# Editing a nanobody against a bacterial DUF2283 protein

The target is a bacterial DUF2283 domain-containing protein.

Target sequence: MNVRYDKEGDILYILSSEGPVKDTVEVGEDVFLEIGENNEIVGIEIWQARKNVFIELIRYIEDIKNSVEHKIAG

Starting nanobody, numbered sequentially along the chain: QVQLVESGGGLVQTGDSLRLSCAASGRTSSIHKMGWFRQAPGKERELVAAIIISTGKAYYADFAKGRFTISRDNAKNMLYLRMSSLKPEDTAVYYCAALTGGGFISSADDYSYWGQGTQVTVSS

Every structure and every judgement about binding here comes from computation rather than experiment.

## Nonpolar contacts and their neighbours

The first mutant makes the edit F104→Y in the binder's CDR3, and it is predicted to be very harmful. In the parent, the best design so far, F104 lies against the target's R4, Y5, D6, I11 and Y13. With tyrosine, the nanobody cannot be placed reliably on the target. The only addition is a hydroxyl, so the site probably lacks either room or a hydrogen-bonding partner for it.

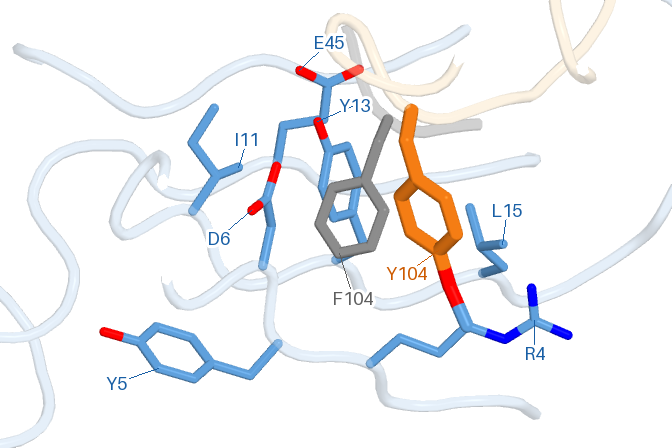
Binder edit F104→Y beside target R4, D6, I11 and Y13, with the old side chain gray, the new one orange and target residues blue. In every panel, a dashed line is a polar contact in that particular model; some don't hold up in repeat predictions, and the text doesn't count them.

Pairing I52→F in CDR2 with I105→M in CDR3 is expected to hurt badly. The parent's I52 rests on target T24, F32 and W47, while I105 meets E45 and W47 and hydrogen-bonds to E45 through its backbone. The mutant yields no dependable complex. Both replacements remain hydrophobic, which suggests that shape matters around W47, though either edit could be responsible.

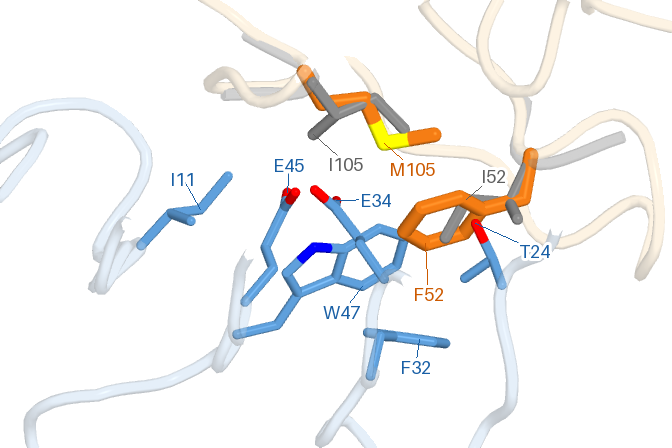
Binder edits I52→F and I105→M among target T24, F32, E45 and W47.

A large loss is predicted for I52→D with S54→N, both in CDR2. The parent's S54 hydrogen-bonds to the backbone of target T24, but the mutant's binding mode is too uncertain to read. Aspartate would bring a charge against the target's aromatic F32 and W47, and asparagine may be too long to reproduce the serine's bond.

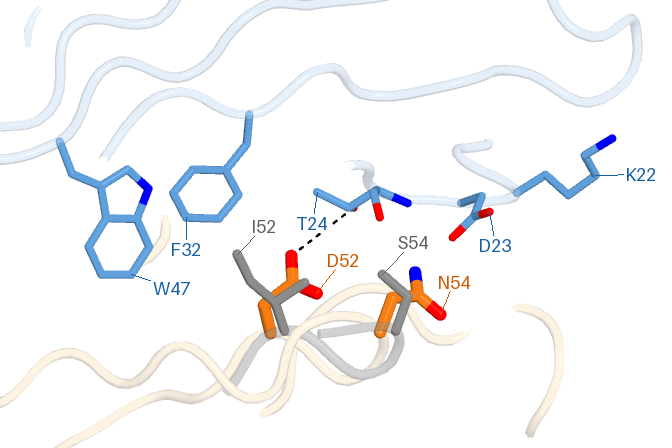
Binder edits I52→D and S54→N near target D23, T24, F32 and W47.

The combination of S54→L and G103→A is also expected to hurt severely, and it leaves no trustworthy model of the complex. Leucine cannot make the side-chain hydrogen bond of S54. In CDR3, G103 bonds through its backbone to target Y13, and an added methyl could crowd the loop or restrict its conformation. The two effects cannot be separated.

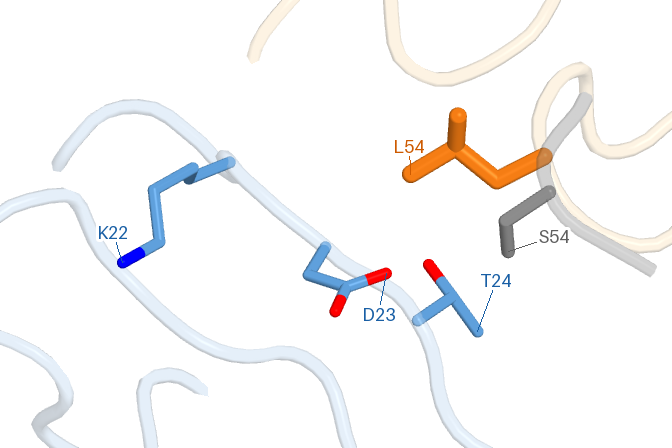
Binder edit S54→L beside target K22, D23 and T24.

## The CDR1 lysine and the CDR2 tyrosine

K33→R in CDR1, together with Y59→F in CDR2, is predicted to be harmful. Arginine keeps the lysine's salt bridges to target E34 and E45. Phenylalanine still touches target I11 and W47, but it only leans on G9, whose backbone the tyrosine hydrogen-bonds. Binder S54 gains a bond to target D23. The missing hydroxyl is a plausible cost, although the bulkier arginine may contribute.

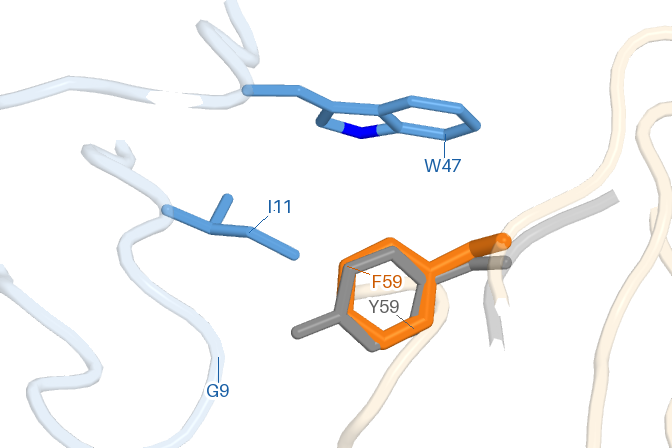
Binder edit Y59→F next to target G9, I11 and W47.

The mutant carrying Y59→E and G101→P is expected to hurt greatly, with no credible docked arrangement. Glutamate replaces the ring that covers target I11 and W47 with a negative charge, on a target already rich in acidic residues. G101 in CDR3 only grazes target G19, P20 and V21, but proline could distort the loop there. Either edit might suffice.

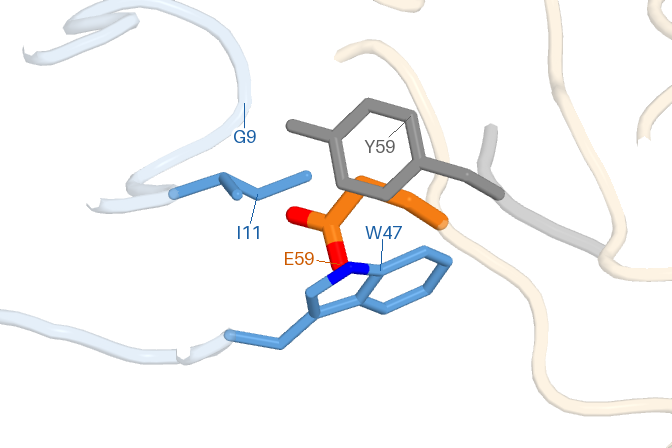
Binder edit Y59→E facing target G9, I11 and W47.

## The CDR3 glycines and the CDR2 face

On its own, G102→V in CDR3 is predicted to be harmful. The glycine makes only glancing contact with target Y13, G19, V21, E34 and V42, whereas valine presses against Y13 and V21. Binder H32 and S54 also reach target D23, and Y59 settles against G9, but I105 loses its side-chain contact with E45. A branched residue may fill this space only by displacing the neighbouring loop.

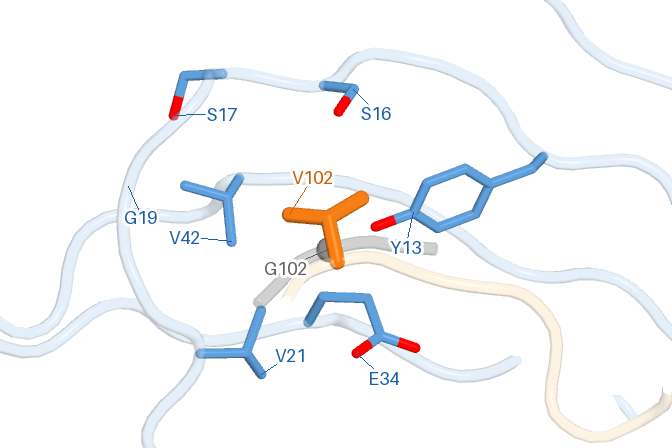
Binder edit G102→V amid target Y13, G19, V21, E34 and V42.

T55→V in CDR2 with G101→A in CDR3 is expected to help, and this mutant becomes the parent. Threonine only skims target T24, E26 and F32, while valine sits firmly against all of them and V25. Alanine stays as loosely associated with target G19, P20 and V21 as glycine, and binder H32 loses its hydrogen bond to T24. Exchanging a hydroxyl for a methyl beside F32 seems the likelier source of the gain, but alanine might also steady its loop.

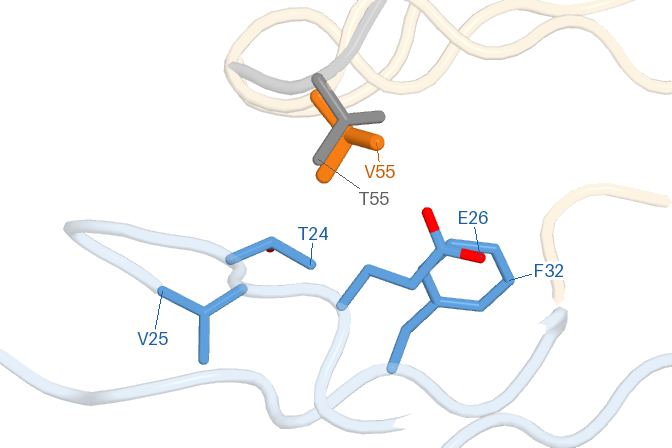
Binder edit T55→V against target T24, V25, E26 and F32.

Made alone, I52→P is predicted to be very harmful. Isoleucine spans target T24, F32 and W47, but proline retains just a faint contact with T24. Binder V55 also leaves target V25 and E26, and K57 leaves F32. I52 thus appears both to cover the aromatic patch and to hold the rest of CDR2 against it.

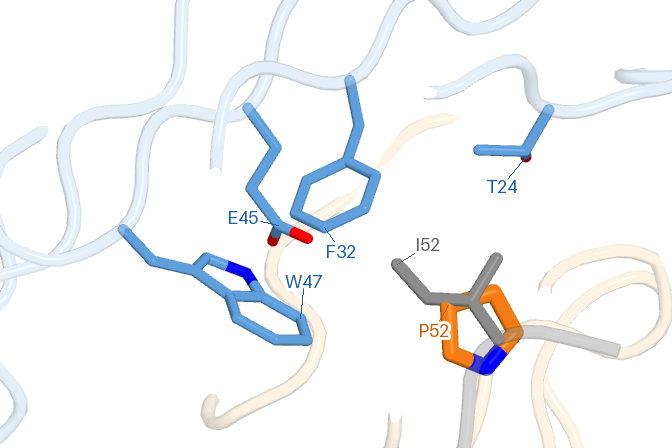
Binder edit I52→P near target T24, F32 and W47.

Introducing K33→R with V55→R is expected to hurt badly. The parent's salt bridges from K33 and close fit at V55 give way to a complex that cannot be modelled with confidence. Since R33 keeps its salt bridges in the earlier mutant, suspicion falls more on the long, charged R55 in a site that accommodates valine. That remains an inference, as neither arginine is tested alone.

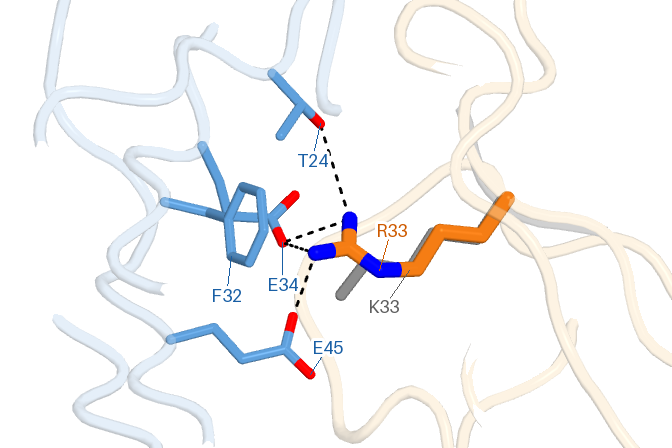
Binder edit K33→R with target T24, F32, E34 and E45.

The CDR2 edit K57→R is predicted to be harmless but brings no clear gain, so the parent keeps its lysine. Both residues form salt bridges with target E26 and D30 and lie along F32 and W47. Arginine fits more closely against E26, while binder V55 loses touch with T24 and E26. Either long, positive side chain seems able to cross the aromatic surface and reach the acids.

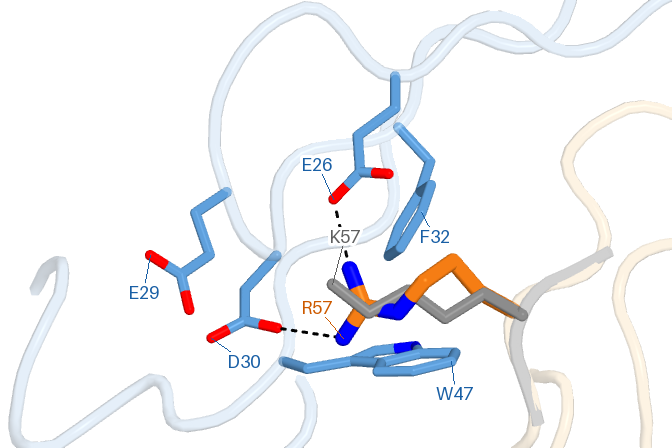
Binder edit K57→R beside target E26, D30, F32 and W47.

A large penalty is expected from K57→M with A101→W. Methionine preserves the contacts with target F32 and W47 but forfeits the salt bridges, and tryptophan meets target E18 rather than brushing G19 to V21. Binder H32 and I105 gain hydrogen bonds, yet CDR2 loosens: I52 leaves F32, S54 loses its bond to T24, and V55 leaves V25. Lost charge, added bulk or both could explain the result.

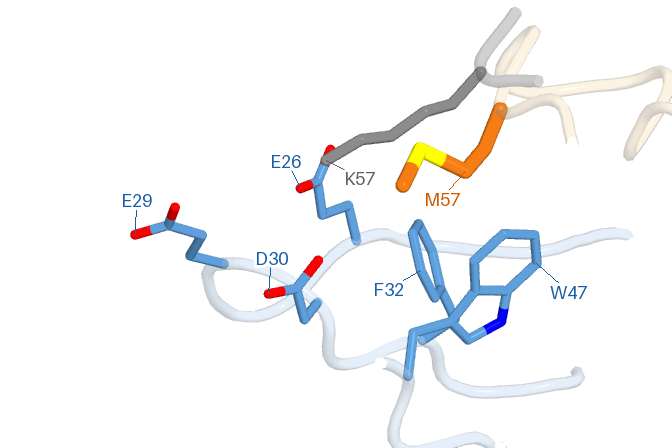
Binder edit K57→M among target E26, D30, F32 and W47.

## CDR3 and the flanks of CDR2

A58→Q in CDR2 with S106→T in CDR3 is predicted to be helpful, and both edits are carried forward. Position 58 hardly reaches target W47 before or after. Threonine keeps the serine's hydrogen bond to target D6 and fits against that residue more closely, and binder G102 gains a backbone bond to target G19. Conversely, V55 loses contact with T24 and E26, and Y59 loses its bond to G9. These mixed changes do not clearly explain the gain or assign it to one edit.

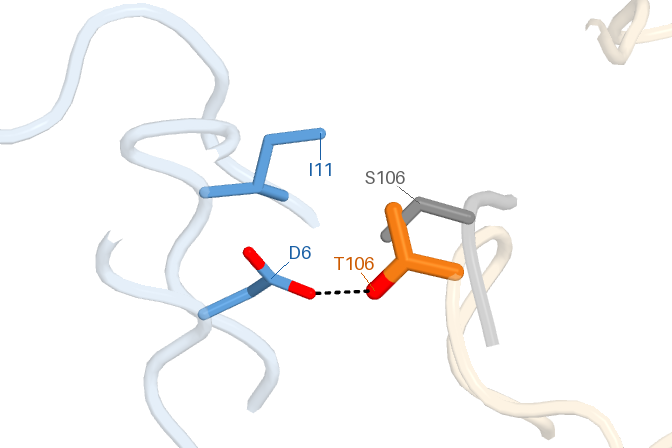
Binder edit S106→T near target D6 and I11.

The single edit F104→M is expected to help, giving a new parent. Methionine keeps the contacts with target D6, I11 and Y13 and gives up those with R4 and Y5. Binder I105 gains contact with target W47, while Y59 and T106 ease away from G9 and D6, respectively. Together with the tyrosine result, this suggests a confined nonpolar site that a flexible chain fills more comfortably than a rigid ring.

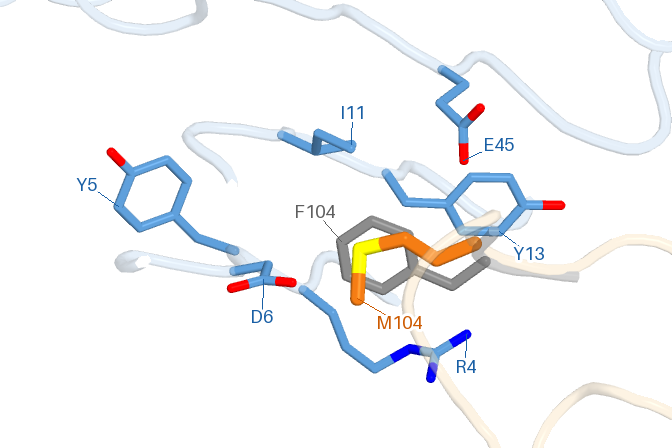
Binder edit F104→M against target R4, D6, I11 and Y13.

Little change is predicted for T100→D with D110→V, both in CDR3, and this harmless pair is not retained. Position 100 bonds to target V21 backbone to backbone, which aspartate does equally well. Valine gives up the salt bridge to target R4, but binder D109 takes it over and M104 also touches R4, while I105 slips off W47. The neighbouring acid may be masking the loss of D110.

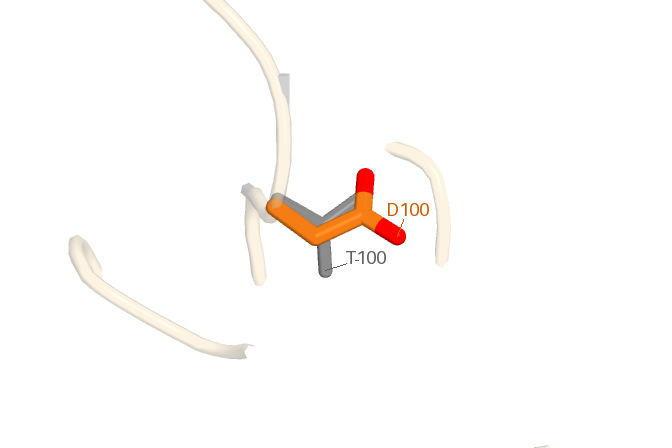
Binder edit T100→D, with no target residue close enough to be drawn.

K57→R with G102→A is predicted to be harmless as well, with no real advantage over the parent, which stands. Arginine reproduces the lysine's contacts. Where glycine only brushes the target, alanine touches V42 and makes a backbone bond to G19, but binder H32 loses contact with E34 and I105 with W47. Position 102 appears to tolerate a methyl better than the branched valine.

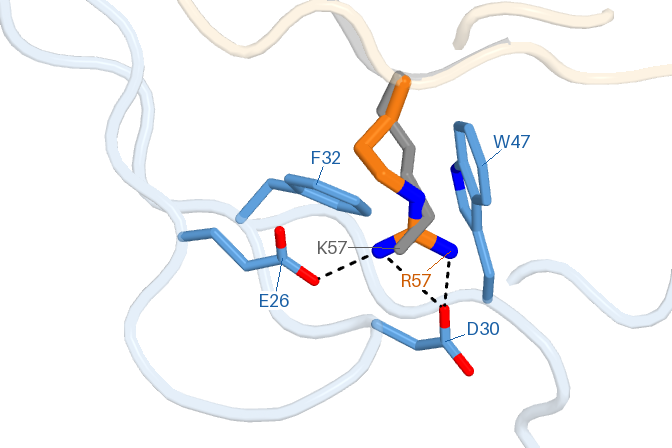
Binder edit K57→R with target E26, D30, F32 and W47.

## What the target asks of a binder

The best design overall carries T55→V, A58→Q, G101→A, F104→M and S106→T. It is predicted to bind far better than the starting nanobody, and its interface is modelled with confidence.

Final sequence: QVQLVESGGGLVQTGDSLRLSCAASGRTSSIHKMGWFRQAPGKERELVAAIIISVGKQYYADFAKGRFTISRDNAKNMLYLRMSSLKPEDTAVYYCAALTAGGMITSADDYSYWGQGTQVTVSS

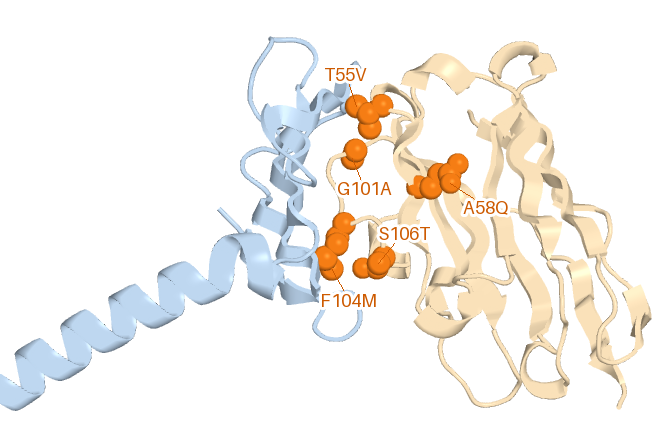
The whole final complex, with the target pale blue, the binder pale orange and the side chains that differ from the start as orange spheres.

The predictions favor closely fitted nonpolar side chains at the centre of the interface. Binder I52 covers target T24, F32 and W47, V55 extends that cover to V25, and I105 lies against E45 and W47. At position 104, over target I11 and Y13, methionine is preferred to phenylalanine, and tyrosine is strongly disfavored.

Around this core, the favored designs match the target's charges. They keep K33 opposite target E34 and E45, lysine or arginine at 57 opposite E26 and D30, and an acid at 109 or 110 within reach of R4. They also keep hydroxyls where these can hydrogen-bond: S54 to the backbone of target T24, Y59 to that of G9, and T106 to D6. Binder positions 100, 103 and 105 add backbone bonds to target V21, Y13 and E45, respectively.

The predictions favor keeping binder positions 101 to 103 small, with alanine or glycine at 101 and 102 and glycine at 103. Proline at 52 and valine at 102 are each expected to hurt on their own. Paired edits also argue, less directly, against charge or extra bulk at 52 and 55, against replacing S54 or Y59, and against removing the positive charge at 57.